User: Which surface does this nanobody cover on its target, a putative nucleic-acid-binding protein containing a Zn-ribbon, from Nitrososphaera?

Target: MDTHGVREKFIEVASRKKILAHRCVKCGHTMLETVMFCEKCSASKFEDVELEGAGTVVTYTIQAVAPAGFEDAGSYAWVVFKINNANIRASGFLPGIKEPKDLPVGAKVRVAGFDQHHGLLLEKA

Starting nanobody: QLQLVESGGGLVQAGGSMRLSCAASRNISNFISGWHRQAPGKQRELVAKIDSGGTNYADSVKGRFTISRDNTKNTVYLQMNSLKVEDTAVYYCAAFDPILYEAYWGQGTQVTVSS

Co-folded model of the target and the binder:
Amino acid sequence: MDTHGVREKFIEVASRKKILAHRCVKCGHTMLETVMFCEKCSASKFEDVELEGAGTVVTYTIQAVAPAGFEDAGSYAWVVFKINNANIRASGFLPGIKEPKDLPVGAKVRVAGFDQHHGLLLEKA
Amino acid sequence: QLQLVESGGGLVQAGGSMRLSCAASRNISNFISGWHRQAPGKQRELVAKIDSGGTNYADSVKGRFTISRDNTKNTVYLQMNSLKVEDTAVYYCAAFDPILYEAYWGQGTQVTVSS
Repeated sequence: MDTHGVREKFIEVASRKKILAHRCVKCGHTMLETVMFCEKCSASKFEDVELEGAGTVVTYTIQAVAPAGFEDAGSYAWVVFKINNANIRASGFLPGIKEPKDLPVGAKVRVAGFDQHHGLLLEKA
Repeated sequence: QLQLVESGGGLVQAGGSMRLSCAASRNISNFISGWHRQAPGKQRELVAKIDSGGTNYADSVKGRFTISRDNTKNTVYLQMNSLKVEDTAVYYCAAFDPILYEAYWGQGTQVTVSS
């Protein structure tokens, strides 16, 4: 399995504000992770699909201390969100979140890109 | 930056048991971990995986192999029972970081099952 090329594609798809996923050819089950068999039906063939890069926040953790080189960004959240029109969760980095009121129940996010140190870069939708 | 080192392989008679270990150089509890194998002349195949949602196995090993992990030791295990000659392969440990979308592989350990 060549996952290096898949990572490059994941990043490229994120730069177009979408999310790369893998749909099982046999049963249609869709997963974000690169695996060699479908976790639902065990088939080993997949096709690439591009999901909407937007969703609704499920849970998050606020990080008060920015990494070196990102001090201007301030606090941020590590967000788990449910992708729109898909029964799949993804994770990403959302700058500018200092406290829970900044991210109320039902908050929406969208993909803004990919950060080499934090993964999917998110913004409020 | 993440190193995976397999151990425990070797020669075993058919019907026997063997336990493989994969030591990670740092915490991988948030990763999707697994064992893959490659027999001569065949494509590499997933044998078993473990993540926060549980375990999955290839049909050819269900009921005979068990994947587990000890997050305090950063180690993933594959217990192989009722070994068959067709289980002969190089076994690779793999870990996938779903946040950074990166895969890491060990160098592999040979398992040879003799009749």

Advisor: It covers a helix bearing Val6, Arg7 and Phe10, a largely hydrophobic loop from Leu32 to Phe37, and nearby His22, Trp78 and His118. All structures and outcomes here are computed, so experiments might find otherwise.

User: What happens when the first step combines binder substitutions I32L, F96K, L100M and Y101D?

Advisor: Predicted binding is far weaker, with no reliable pose. The binder's CDR3 Tyr101 originally lies against the target helix and hydrogen-bonds to target His22 and the Leu32 backbone. Aspartate probably cannot fill that space, though any of these substitutions could contribute.

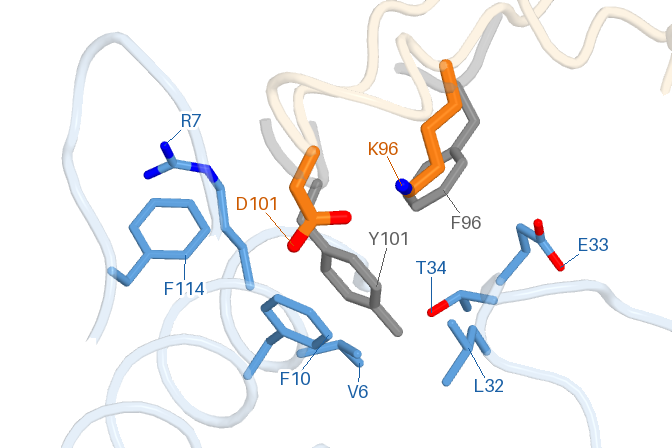
Y101D and F96K overlaid on the earlier pose near target Phe10 and Glu33, with old side chains gray, new ones orange and target residues blue. Dashes in these pictures mark polar contacts in a single prediction; the description keeps to bonds found in a majority of the models.

User: And L100N alone?

Advisor: It underperforms in silico. Binder Leu100 rests against target His118 while its backbone hydrogen-bonds to Arg7. The variant cannot be placed confidently, but polar asparagine may lose useful nonpolar packing.

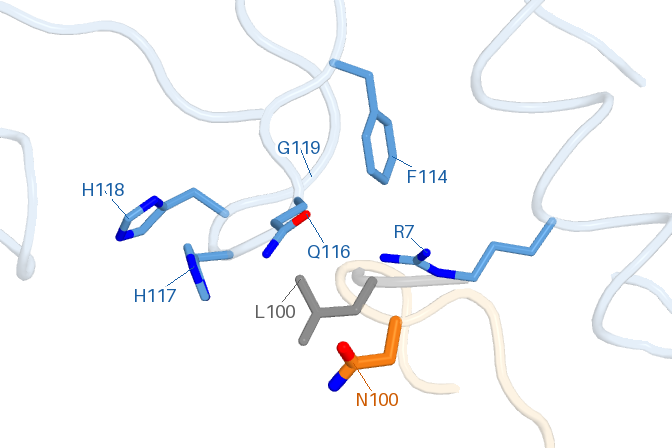
L100N beside target Arg7 and His118.

User: What about G53D?

Advisor: It is predicted to be tolerated, changing little. Neither residue at this CDR2 position keeps contact with the target, and the starting sequence remains the working design.

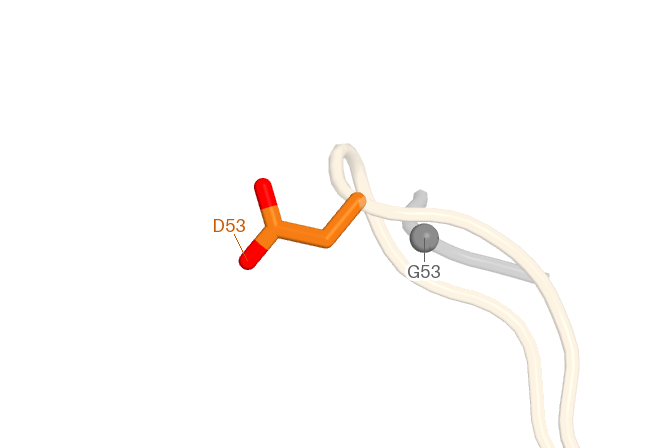
G53D, with no target residue close enough to draw.

User: How do Y57F, I99W, L100S and A103S fare together?

Advisor: They are predicted to be very damaging, leaving no dependable pose. Binder Ile99 normally meets target Trp78, and Leu100 meets His118. Tryptophan might crowd the former site and serine underfill the latter, but neither effect is isolated.

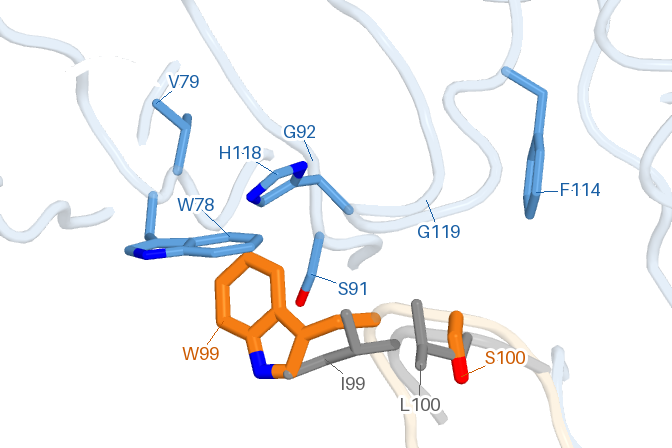
I99W and L100S near target Trp78 and His118.

User: What does K49Q do?

Advisor: Predicted affinity is higher, and K49Q enters the working design. This CDR2 position trades a salt bridge to target Glu39 for packing against Met36 and Phe37 and a hydrogen bond to the Phe37 backbone. A neutral amide seems to suit that hydrophobic loop. Binder Asn56, Ala58 and Phe96 also gain contacts with target Ser42, Phe37 and Val35 respectively, while Tyr101 loses its packing against Arg7.

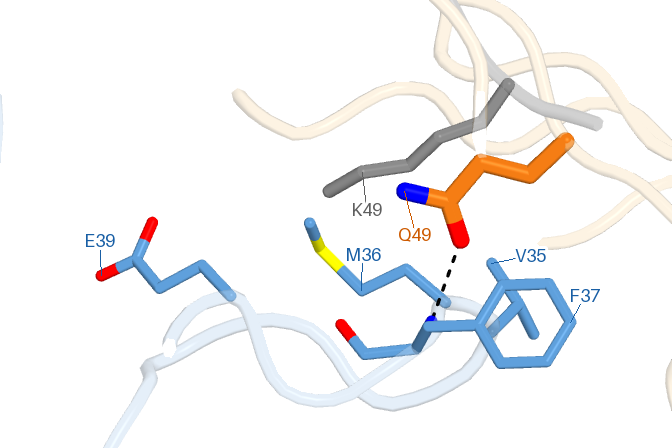
K49Q beside target Met36, Phe37 and Glu39.

User: Then S29A, S33T, N56G and A103H?

Advisor: The combination is predicted to bind better and becomes the working design. Binder Ala103 only grazes the target, whereas the larger histidine reaches Thr3 and Val6 and hydrogen-bonds to Thr34. Binder Gly56 gives up the Ser42 bond and most contact with Phe37, and CDR1 positions 29 and 33 stay off the interface. His103 is a plausible contributor, but the gain belongs to the group.

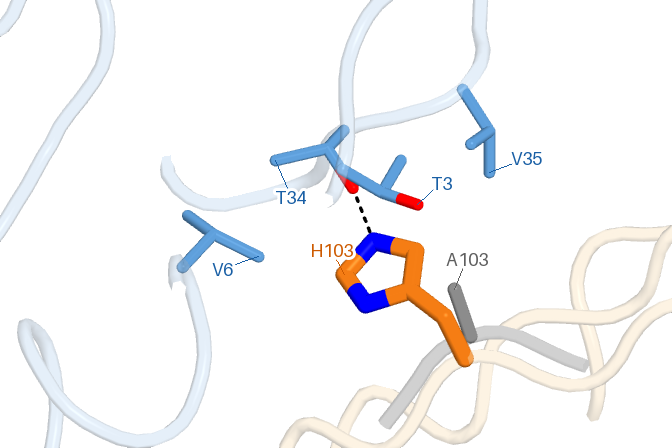
A103H near target Thr3, Val6 and Thr34.

User: What follows from T33S, Q49K, G53D and H103A?

Advisor: Predicted binding is weaker, so the set is dropped. The reversions at 49 and 103 remove hydrogen bonds to the target's Phe37 backbone and Thr34, and binder Trp105 loses its bond to Thr3. Together these losses may explain the decline.

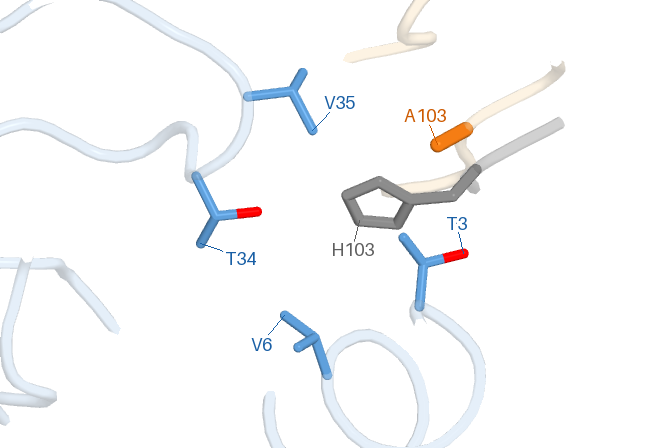
H103A near target Thr3, Val6 and Thr34.

User: And G53D alone, on the current working design?

Advisor: This time it outperforms in silico and is kept. Binder Asp53 still makes no lasting contact with the target, so the contacts do not explain the gain.

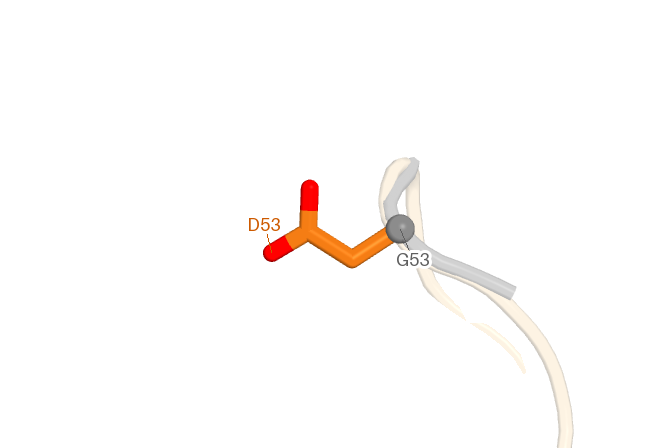
G53D, with no target residue within drawing range.

User: What about Q49K by itself?

Advisor: Predicted affinity is much lower. Lysine touches target Phe37 but loses the bond to its backbone and the packing against Met36. Contact with target Val35 also shifts from binder His36 to Ile32 and Leu46. This step supports the inference that glutamine fits the loop better.

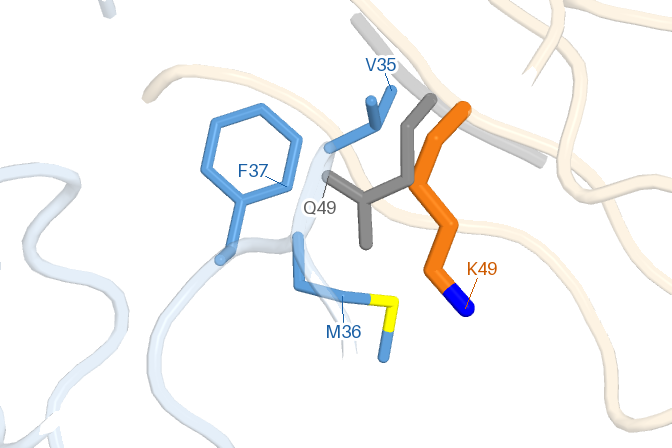
Q49K beside target Val35, Met36 and Phe37.

User: Suppose the substitutions are D51S, F96I, I99V and Y101W?

Advisor: That variant is predicted to bind far worse, and its placement is uncertain. Smaller residues at 96 and 99 may loosen packing against target Glu33, Val35 and Trp78, while tryptophan at 101 adds bulk and lacks tyrosine's hydroxyl. Their separate effects are unknown.

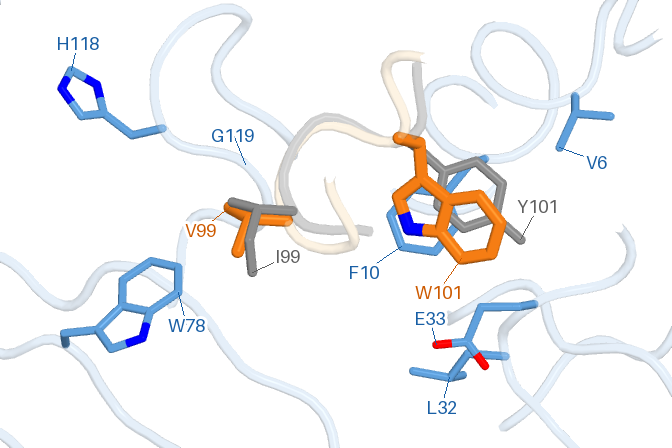
Y101W and I99V near target Val6, Phe10 and Trp78.

User: How about I32V, Q49M, Y57L and L100I?

Advisor: They underperform heavily in silico, and the nanobody sits differently. Binder residues 32 and 49 leave the target's Met36 loop for Trp78, residue 57 pairs backbones with target Ile62, and Ile100 has no stable partner. Even fairly conservative substitutions, combined, can apparently unseat the interface.

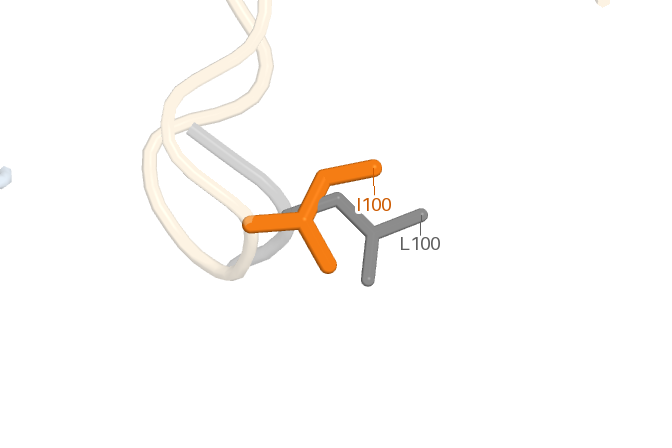
L100I with the old binder overlaid on the new pose and no target residue near enough to draw.

User: And Y57F alone?

Advisor: Predicted binding is essentially unchanged, and the working design keeps tyrosine. Either ring only brushes target Phe37, suggesting that the hydroxyl adds little.

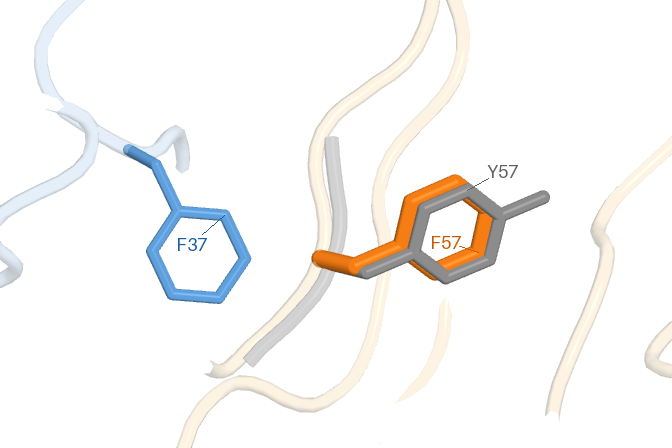
Y57F beside target Phe37.

User: What does I32K do?

Advisor: It is predicted to be severely damaging. In CDR1, Ile32 lies against target Glu33 and Met36. Lysine gains a salt bridge to Glu33 but loses Met36, and binder His36 parts from target Val35. The charge pair probably cannot repay the lost hydrophobic packing.

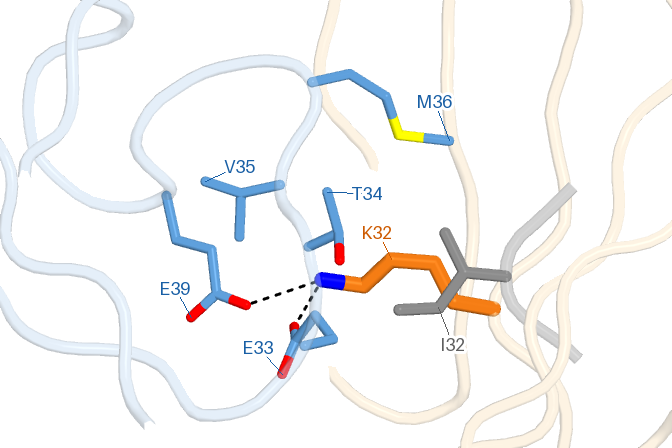
I32K near target Glu33, Val35 and Met36.

User: How does E102R fare?

Advisor: Predicted affinity is lower. Binder Glu102 forms a salt bridge with target Arg7. Arginine still touches that residue but brings positive charges together, a likely source of repulsion. Binder His103 also loses target Val6, although Gln49 gains packing against Phe37.

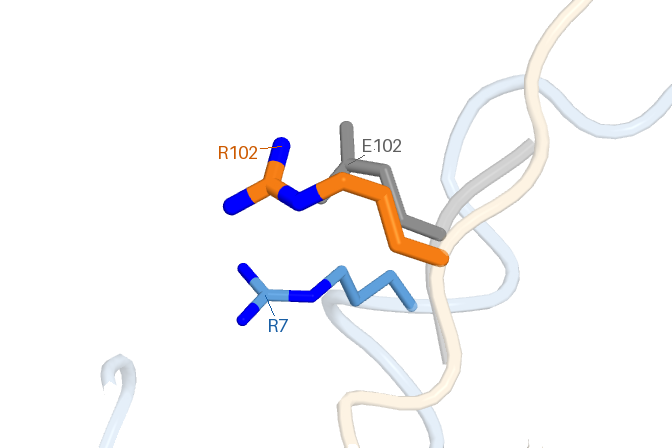
E102R beside target Arg7.

User: What about L100D?

Advisor: Predicted binding is much weaker. The backbone bond to target Arg7 and contact with His117 survive, but packing against His118 disappears, as does binder His36's contact with Val35. As with asparagine, a polar side chain seems a poor replacement for leucine.

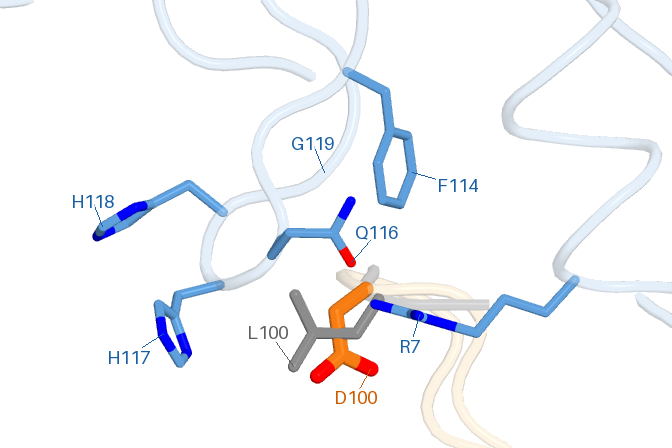
L100D near target Arg7, His117 and His118.

User: And A58V?

Advisor: It is predicted to bind far worse. Both alanine and valine at this CDR2 position touch target Phe37, so the contacts offer no clear explanation. The branched side chain may simply be too large.

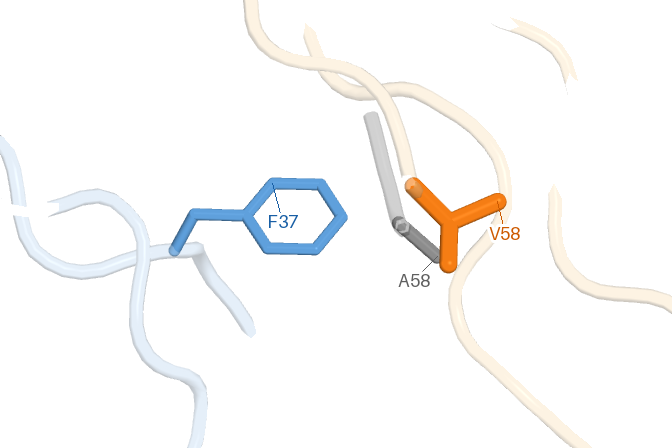
A58V beside target Phe37.

User: Which design comes out best overall?

Advisor: The working design carrying S29A, S33T, K49Q, G53D, N56G and A103H is predicted to bind far better than the start, with moderate confidence in its modelled interface.

Its sequence is: QLQLVESGGGLVQAGGSMRLSCAASRNIANFITGWHRQAPGKQRELVAQIDSDGTGYADSVKGRFTISRDNTKNTVYLQMNSLKVEDTAVYYCAAFDPILYEHYWGQGTQVTVSS

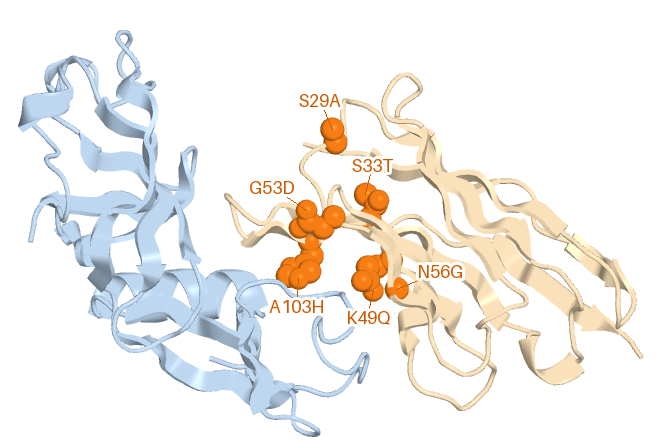
The final complex, with the target pale blue, the binder pale orange and side chains that differ from the start as orange spheres.

User: What does this target want from a binder?

Advisor: In CDR3, the predictions favor tyrosine at 101 against the target helix, leucine at 100 against His117 and His118, and a negative charge at 102 facing Arg7. Binder Phe96 and Ile99 supply hydrophobic packing and His103 bonds to target Thr34, though these positions change only in groups.

Along the target's Val35 to Phe37 stretch, which framework His36 and Leu46 also cover, they favor hydrophobic isoleucine at 32, small alanine at 58, and neutral glutamine at 49 to bond with the backbone. They argue against lysine at 32 or 49, even where a salt bridge can form, and against polar residues at 100, positive charge at 102 and added bulk at 58.